Scientist: The target is ferredoxin, possibly just one domain of it: MKSYRLHTFVCQGKQCSAKGSEAIHESLKEKIRDRGLKGEVKSSRSGCLGVCRETGVAGEYSPVIVVYPEGTWYRNVTIEDVDEIIEKHLKGGQPVERLLHFRLDTKTV

The starting design is a 79-residue minibinder: GEEEKEEKLLDLEQIIEKSLDHFYARLNGKKPLSPEKLEELKEKFVETVKDFIDEDEDILYEKIHDAASEFIKKELESQ

Predicted structure:
Amino acid sequence: MKSYRLHTFVCQGKQCSAKGSEAIHESLKEKIRDRGLKGEVKSSRSGCLGVCRETGVAGEYSPVIVVYPEGTWYRNVTIEDVDEIIEKHLKGGQPVERLLHFRLDTKTV
Amino acid sequence: GEEEKEEKLLDLEQIIEKSLDHFYARLNGKKPLSPEKLEELKEKFVETVKDFIDEDEDILYEKIHDAASEFIKKELESQ
């Protein structure tokens, strides 16, 4: 068992699943493998991440992804966003700003 | 054996710590955990992880993340 440089968790809660989060996870997994990132980057499923309760409007921010260890939370992710997330963030180290919902890991900077 | 499980727990330390830290901050008004409290919660939470430490890797990460969320919810309710 080995730590990954970056580990994405894709929300599979009711609202995120209704907007295709399983396909997003499978696309991430496939492209991580195909672009030589396997062993360095991981995608996993997660239950509900609780983001939909923030607005009182169910699913407004769905689908949601969180990226560890930095604690980058993306909102409103679609299957078309997967390539940009991989190239800019997972390979390039640059969060995709337009999708950004929340970021925690800057508490010491 | 017990040595194998300990080695797995060391390998999982980062995801365990980050899951607890991130869910706590998110659910507790963005107030961070102290290093001392984080270690306390890690020790308690590790007992839960041991219950499913032998799962396949993909299932293991999912269970850790889900269990961390529920663990933090319970800790905040008990404060």
């Amino acid at each position: 068992m080995k730590s990954y440089r970056l580990h994405t968790f894709v929300c599979q809660g009711k609202q995120c699943s209704a907007k295709g989060s399983e396909a997003i996870h499978e696309s991430l997994k496939e492209k991580i493998r195909d672009r030589g990132l396997k062993g360095e980057v991981k995608s996993s499923r997660s239950g509900c991440l609780g983001v939909c309760r923030e607005t009182g409007v169910a699913g407004e921010y769905s689908p949601v992804i969180v990226v560890y260890p930095e604690g980058t939370w993306y909102r409103n992710v679609t299957i078309e966003d997967v390539d940009e997330i991989i190239e800019k963030h997972l390979k390039g180290g640059q969060p995709v700003e337009r999708l950004l919902h929340f970021r925690l890991d800057t508490k010491t900077v | 054996g017990e040595e194998e499980k300990e080695e797995k727990l060391l390998d999982l330390e980062q995801i365990i710590e980050k899951s607890l830290d991130h869910f706590y901050a998110r659910l507790n008004g963005k107030k961070p955990l102290s290093p001392e409290k984080l270690e306390e919660l890690k020790e308690k939470f590790v007992e839960t992880v041991k219950d499913f430490i032998d799962e396949d890797e993909d299932i293991l990460y999912e269970k850790i993340h889900d269990a961390a969320s529920e663990f933090i919810k319970k800790e905040l309710e008990s404060q």

Where does it sit?

Colleague: Its first and third helices lie against the target's strands, around H7, F9, Y68 and W73. The site extends to the target's N-terminal M1 and Y4 and to its F102 and L104, with salt bridges to target K42 and E54. Every structure and binding effect here is a computer prediction, not a measurement.

Scientist: The starting design is our template until something beats it. What does Y61F, in helix 3, do in the first round?

Colleague: Predicted binding is about the same. The ring still rests against target Y4, H7, F9 and K42, but removing the hydroxyl ends a hydrogen bond to the target's K2 backbone, and the M1 contact goes too. Those interactions seem dispensable here. The template keeps Y61.

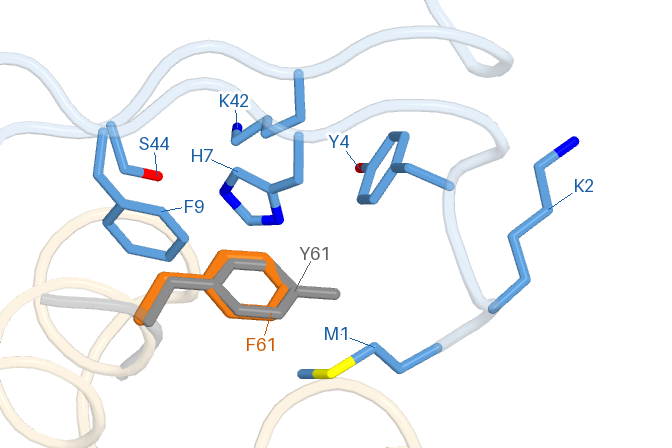
Y61F is shown with the old side chain gray, the new one orange, and target residues including Y4, H7, F9 and K42 blue. Each close-up shows one of several predicted models, with close polar atoms joined by dashes; the discussion ignores those that don't recur across predictions.

Scientist: What about D58Y with H65I, both in helix 3?

Colleague: Predicted binding is far weaker. Binder D58 forms a salt bridge with target K42, while binder H65 lies against target F9 and Y68 and hydrogen-bonds to S46 and Y68. The replacements remove that charge and those polar ring atoms, so either could be costly. The variant cannot be placed reliably, leaving its contacts unknown.

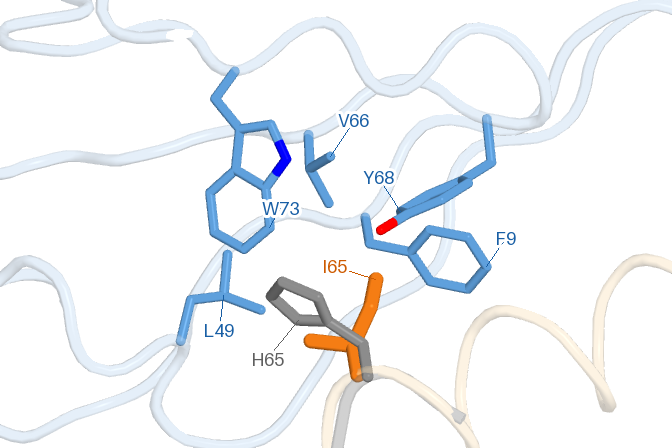
H65I is shown near target F9, Y68 and W73, with the old binder laid onto the new pose.

Scientist: And D11L with S19A, in helix 1?

Colleague: They leave predicted binding essentially unchanged, so neither is kept. Leucine meets target M1 as the aspartate does, and binder position 19 only grazes target Y68 with either side chain.

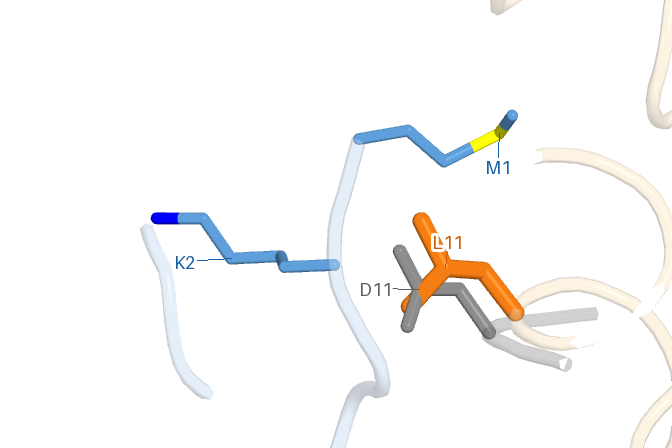
D11L is shown beside target M1 and K2.

Scientist: How does D11E fare alone?

Colleague: Predicted binding stays level. The longer acid trades target M1 for a faint contact with K2. Binder Q14 gains target S3, but binder K18 leaves target Y68 and binder Y61 loses its backbone hydrogen bond. The template stands.

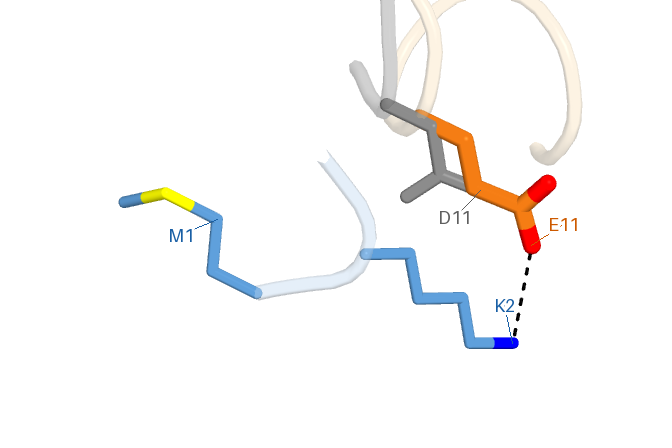
D11E is shown with target M1 and K2.

Scientist: What happens with Q14N, further along helix 1?

Colleague: There is no real difference in predicted binding. Glutamine only skims target S3, Y4 and P69, and the shorter asparagine skims just S3, suggesting a peripheral position. Elsewhere, binder F23 gains target W73 and binder Y61 loses its backbone bond. Q14 stays.

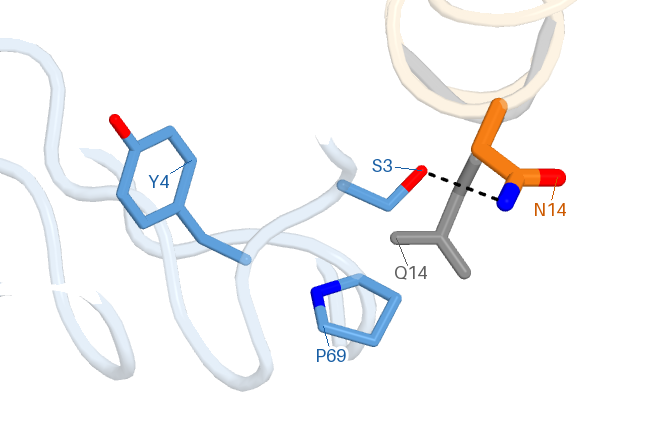
Q14N is shown near target S3, Y4 and P69.

Scientist: This round pairs A25L in helix 1 with E57D in helix 3. What follows?

Colleague: Predicted binding is similar, and both are set aside. Leucine reaches target F102 in addition to alanine's partner, L104. The shortened acid loses target M1 and the hydrogen bond to Y4. Binder I15 also gains target H7, and binder H22 bonds to target Y68, so gains and losses may cancel.

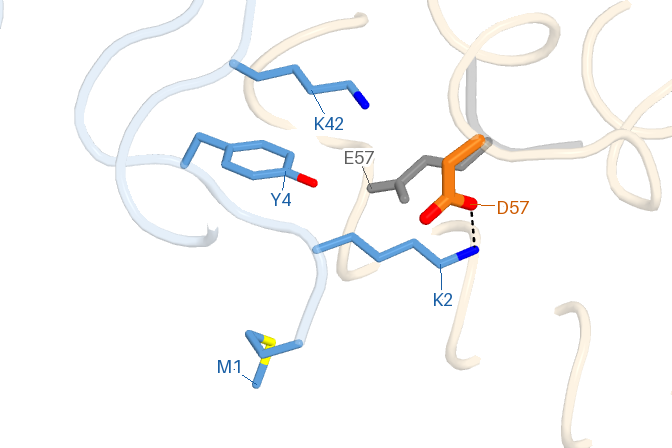
E57D is shown with target M1, K2, Y4 and K42.

Scientist: What about K18I in helix 1 with H65Y?

Colleague: That pair makes predicted binding much weaker. In the template, K18 lies against target Y68 and P69, and H65 bonds to target S46 and Y68. No dependable arrangement emerges for the variant. Both rounds replacing H65 fare badly, which suggests its compact polar ring matters, though neither isolates it.

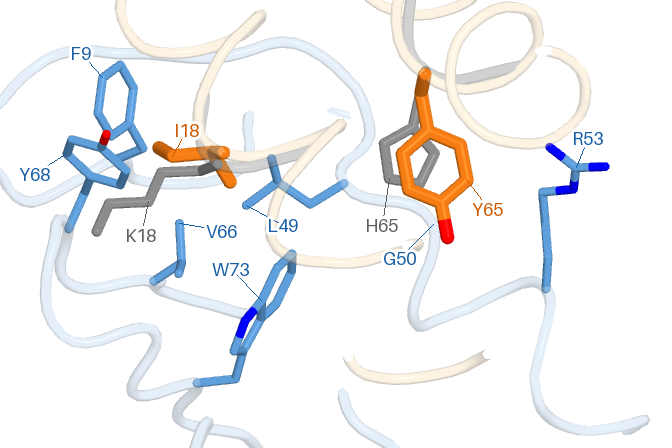
H65Y and K18I are shown near target F9, L49, Y68 and W73, with the old binder laid onto the new pose.

Scientist: And A25M with Y61R?

Colleague: Predicted binding is weaker. Methionine touches target L104, as alanine does. Arginine keeps the bond to the target's K2 backbone and adds one to H7, but loses M1 and F9. Since phenylalanine is tolerated at binder position 61, an aromatic ring may suit this patch better, although A25M could contribute.

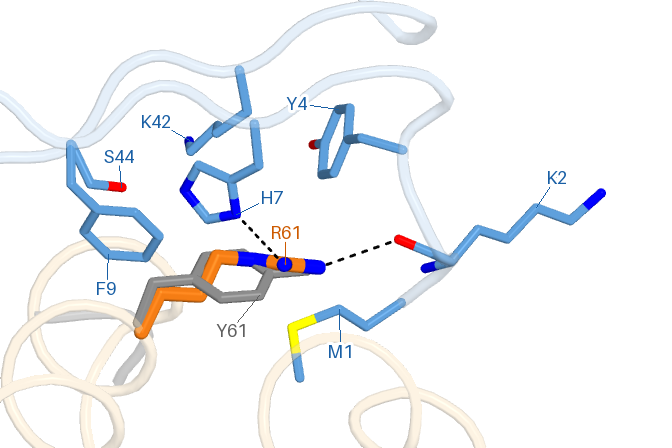
Y61R is shown among target Y4, H7, F9 and K42.

Scientist: What do H22N and R26Y do in helix 1?

Colleague: Predicted binding is stronger, and the pair enters the template. Histidine rests on target Y68, G71 and L104, whereas asparagine's amide hydrogen-bonds to target Y68 and W73. Tyrosine gives up arginine's salt bridge to target E54, but spreads across V51, E54, W73, H101 and F102 and bonds to H101. Binder F23 also gains target W73. A ring with a polar tip plausibly suits this aromatic patch, but the credit cannot be divided.

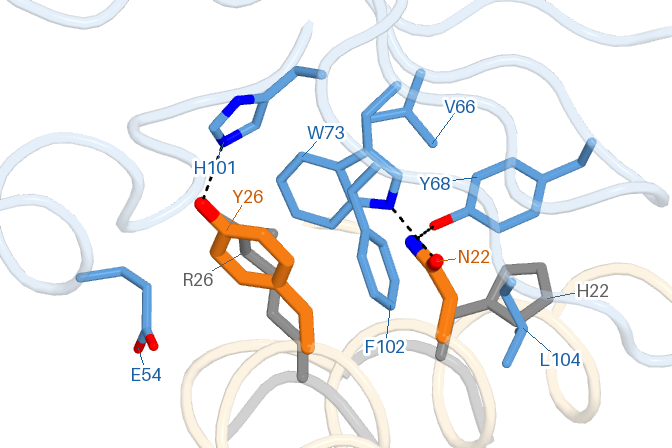
R26Y and H22N are shown with target E54, Y68, W73, H101 and F102.

Scientist: On that template, how about D11F and F23V in helix 1, with E62Y in helix 3?

Colleague: Predicted binding becomes far weaker. Binder position 11 still meets target M1, but the small valine loses the hold of binder F23 on target L49 and W73. Tyrosine exchanges glutamate's contact with target R45 for Q12, S46 and G47. Helix 3 gains other contacts, while binder L12 loses target M1, binder I15 loses target Y68, and binder N22 loses its bond to it. Loosening helix 1 may be the cost.

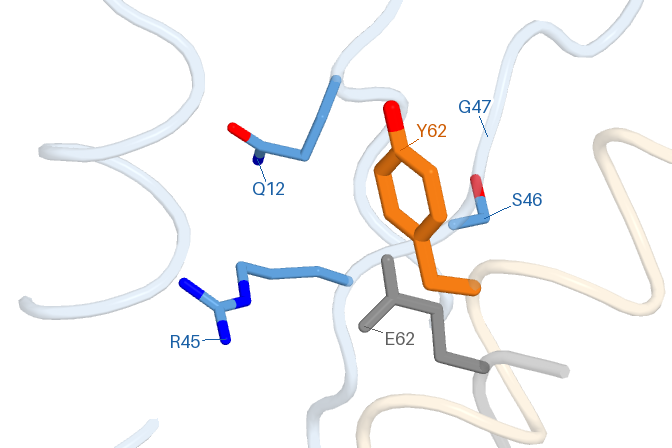
E62Y is shown beside target Q12, R45, S46 and G47.

Scientist: What comes of D11V with Y26F?

Colleague: Predicted binding hardly moves, so the template stays. Valine extends the contact with target M1 to K2 and S3. Phenylalanine retains target V51, W73 and F102 but loses E54 and H101, including the hydrogen bond. The changes could be offsetting each other.

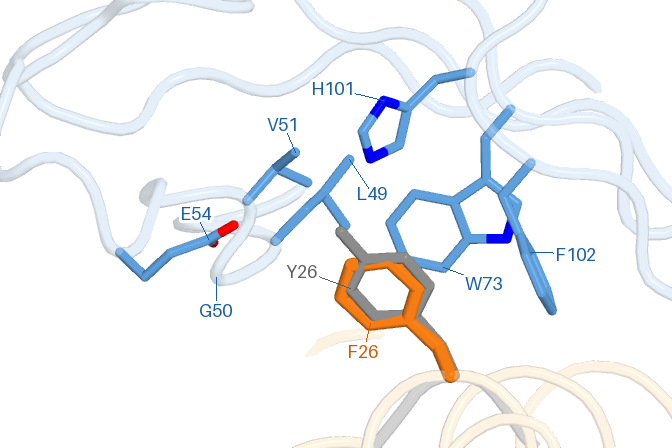
Y26F is shown among target V51, E54, W73, H101 and F102.

Scientist: And N22Y with E57Q?

Colleague: Together they give weaker predicted binding. Tyrosine bonds to the target backbone at P69, E70 and G71, replacing asparagine's bonds to Y68 and W73. Glutamine loses glutamate's contact with target M1 and its bond to Y4. E57D loses those too without an overall penalty, so I suspect position 22, though neither round isolates the effect.

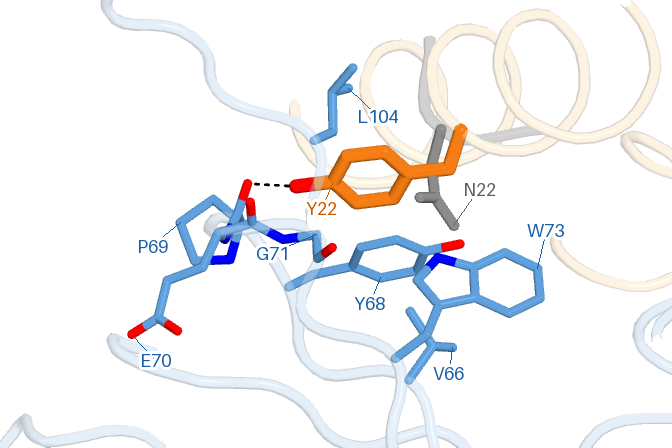
N22Y is shown with target Y68, P69, E70, G71 and W73.

Scientist: What does S69A do in helix 3?

Colleague: Predicted binding is much the same. Serine only brushes target C48 and alanine makes no lasting contact, so there is apparently little to lose. The change is not kept.

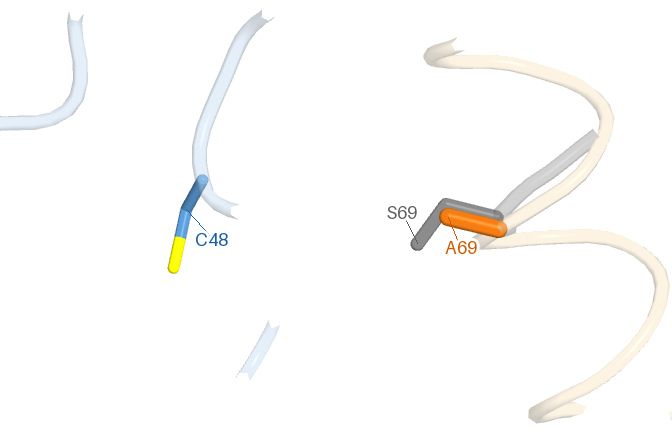
S69A is shown near target C48.

Scientist: How about L12K and K18R, both in helix 1?

Colleague: Much weaker binding is predicted. Lysine loses leucine's contact with target M1, while arginine stays against target Y68 and P69. The binder shifts and, despite some new contacts, loses its N22 bond to target Y68, its E57 bond to target Y4 and its Y26 contact with target V51. A charge may be unwelcome beside the nonpolar methionine, but K18R cannot be cleared.

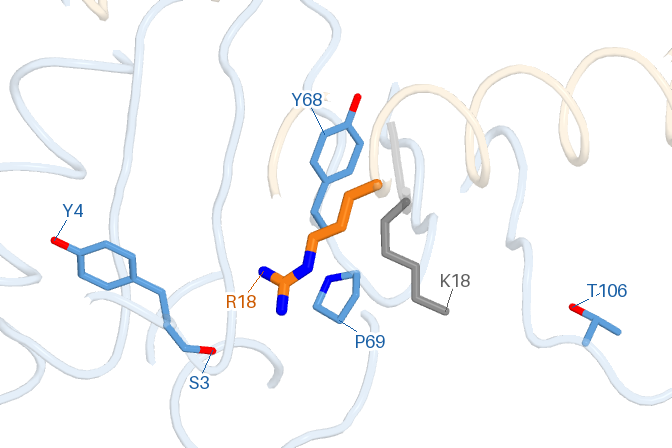
K18R is shown near target Y68, P69 and T106.

Scientist: This round combines I15L and Y26F in helix 1 with D66N in helix 3. What happens?

Colleague: Predicted binding comes out weaker. Leucine keeps isoleucine's contacts with target F9 and Y68, and asparagine keeps aspartate's bond to the target's G47 backbone. The visible loss is between binder position 26 and target H101. That points to the missing hydroxyl, though the other changes may have costs the contacts don't reveal.

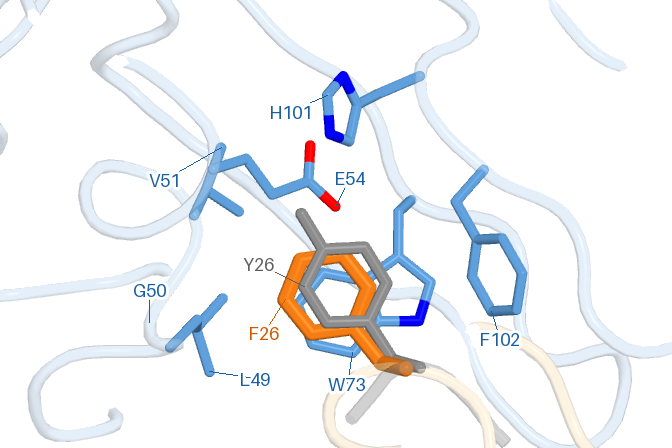
Y26F is shown with target V51, E54, W73, H101 and F102.

Scientist: And D11V by itself?

Colleague: Predicted binding is stronger, so V11 joins the template. Valine touches target K2 as well as M1, while binder Q14 gains target P69 and binder I15 gains target H7. Leucine brings no gain alongside S19A, so valine's compact, branched shape may matter beyond being nonpolar. This also suggests that Y26F cancels valine's benefit when they are paired.

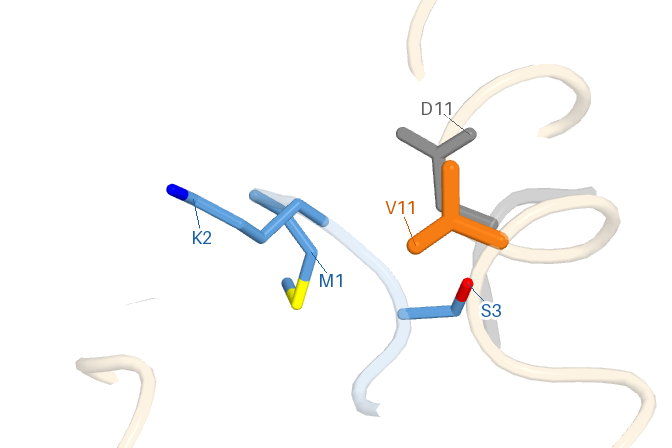
D11V is shown beside target M1, K2 and S3.

Scientist: What about K18D with S69K?

Colleague: Stronger binding is predicted, and both are carried forward. Aspartate keeps the contacts with target Y68 and P69 despite the reversed charge. Lysine reaches further than serine, lying along target C48 and L49 and bonding to the C48 backbone. That is a plausible gain, but it is not isolated. Meanwhile, binder Q14, I15 and A25 lose target P69, Y68 and F102, respectively.

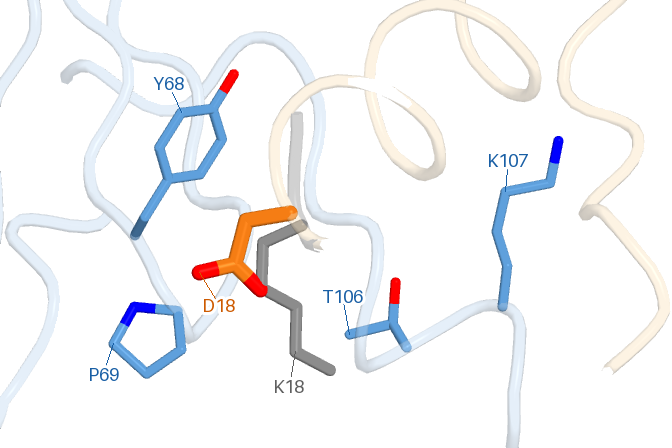
K18D is shown with target Y68, P69, T106 and K107.

Scientist: What do I15F in helix 1, K30G in the following loop and I64V in helix 3 do?

Colleague: They make predicted binding stronger and enter the template. Isoleucine touches target H7 and F9, whereas phenylalanine spans F9 and Y68, perhaps benefiting from aromatic neighbors. Glycine largely gives up lysine's contact with target F102, and position 64 has no stable target contact either way. Binder N22 bonds to target Y68, binder E57 bonds to the target's K2 backbone, and binder A25 regains target F102. Some packing is lost, including binder Y61 on target F9. No single change can be credited.

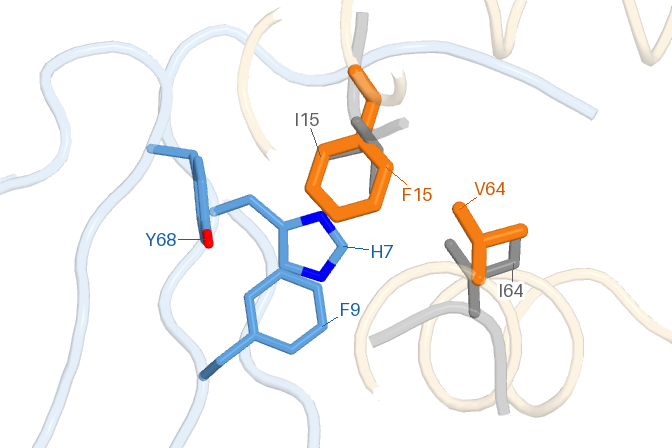
I15F and I64V are shown with target H7, F9 and Y68.

Scientist: Which design is best overall?

Colleague: This last template, carrying D11V, I15F, K18D, H22N, R26Y, K30G, I64V and S69K. Its predicted binding is far stronger than the starting design's, and its interface is modelled with confidence. Its sequence is: GEEEKEEKLLVLEQFIEDSLDNFYAYLNGGKPLSPEKLEELKEKFVETVKDFIDEDEDILYEKVHDAAKEFIKKELESQ

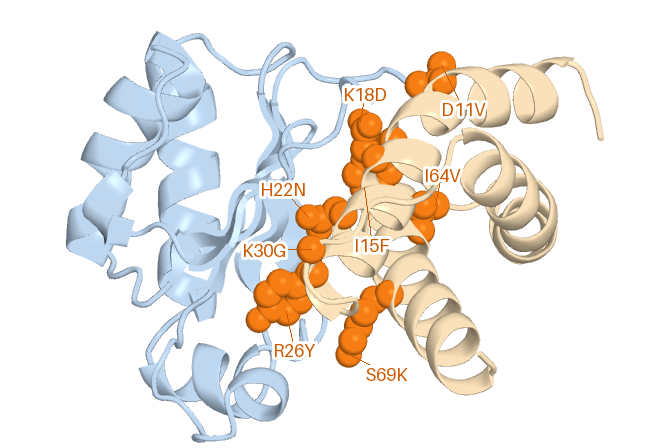
The whole final complex is shown with the target pale blue, the binder pale orange, and side chains that differ from the start as orange spheres.

Scientist: So what does this target want from a binder?

Colleague: The predictions favor nonpolar cover over its aromatic patches, supported by well-placed hydrogen bonds. On binder helix 1, that means V11 and L12 against target M1, F15 against target F9 and Y68, and F23 against target L49 and W73. A small amide at binder position 22 links target Y68 and W73, and tyrosine at 26 covers target V51, W73 and F102 while bonding to H101. In the final model, binder D18 and D21 also pair with target K107.

On helix 3, they favor an aromatic ring at 61 and histidine at 65, with acids at 57 and 58 near target K42 and lysine at 69 reaching the target's C48 backbone.

They argue against replacing binder H65, putting a positive charge at 12 or 61, shrinking F23, placing tyrosine at 22 or removing the Y26 hydroxyl. Those warnings come from combined changes, so each remains an inference.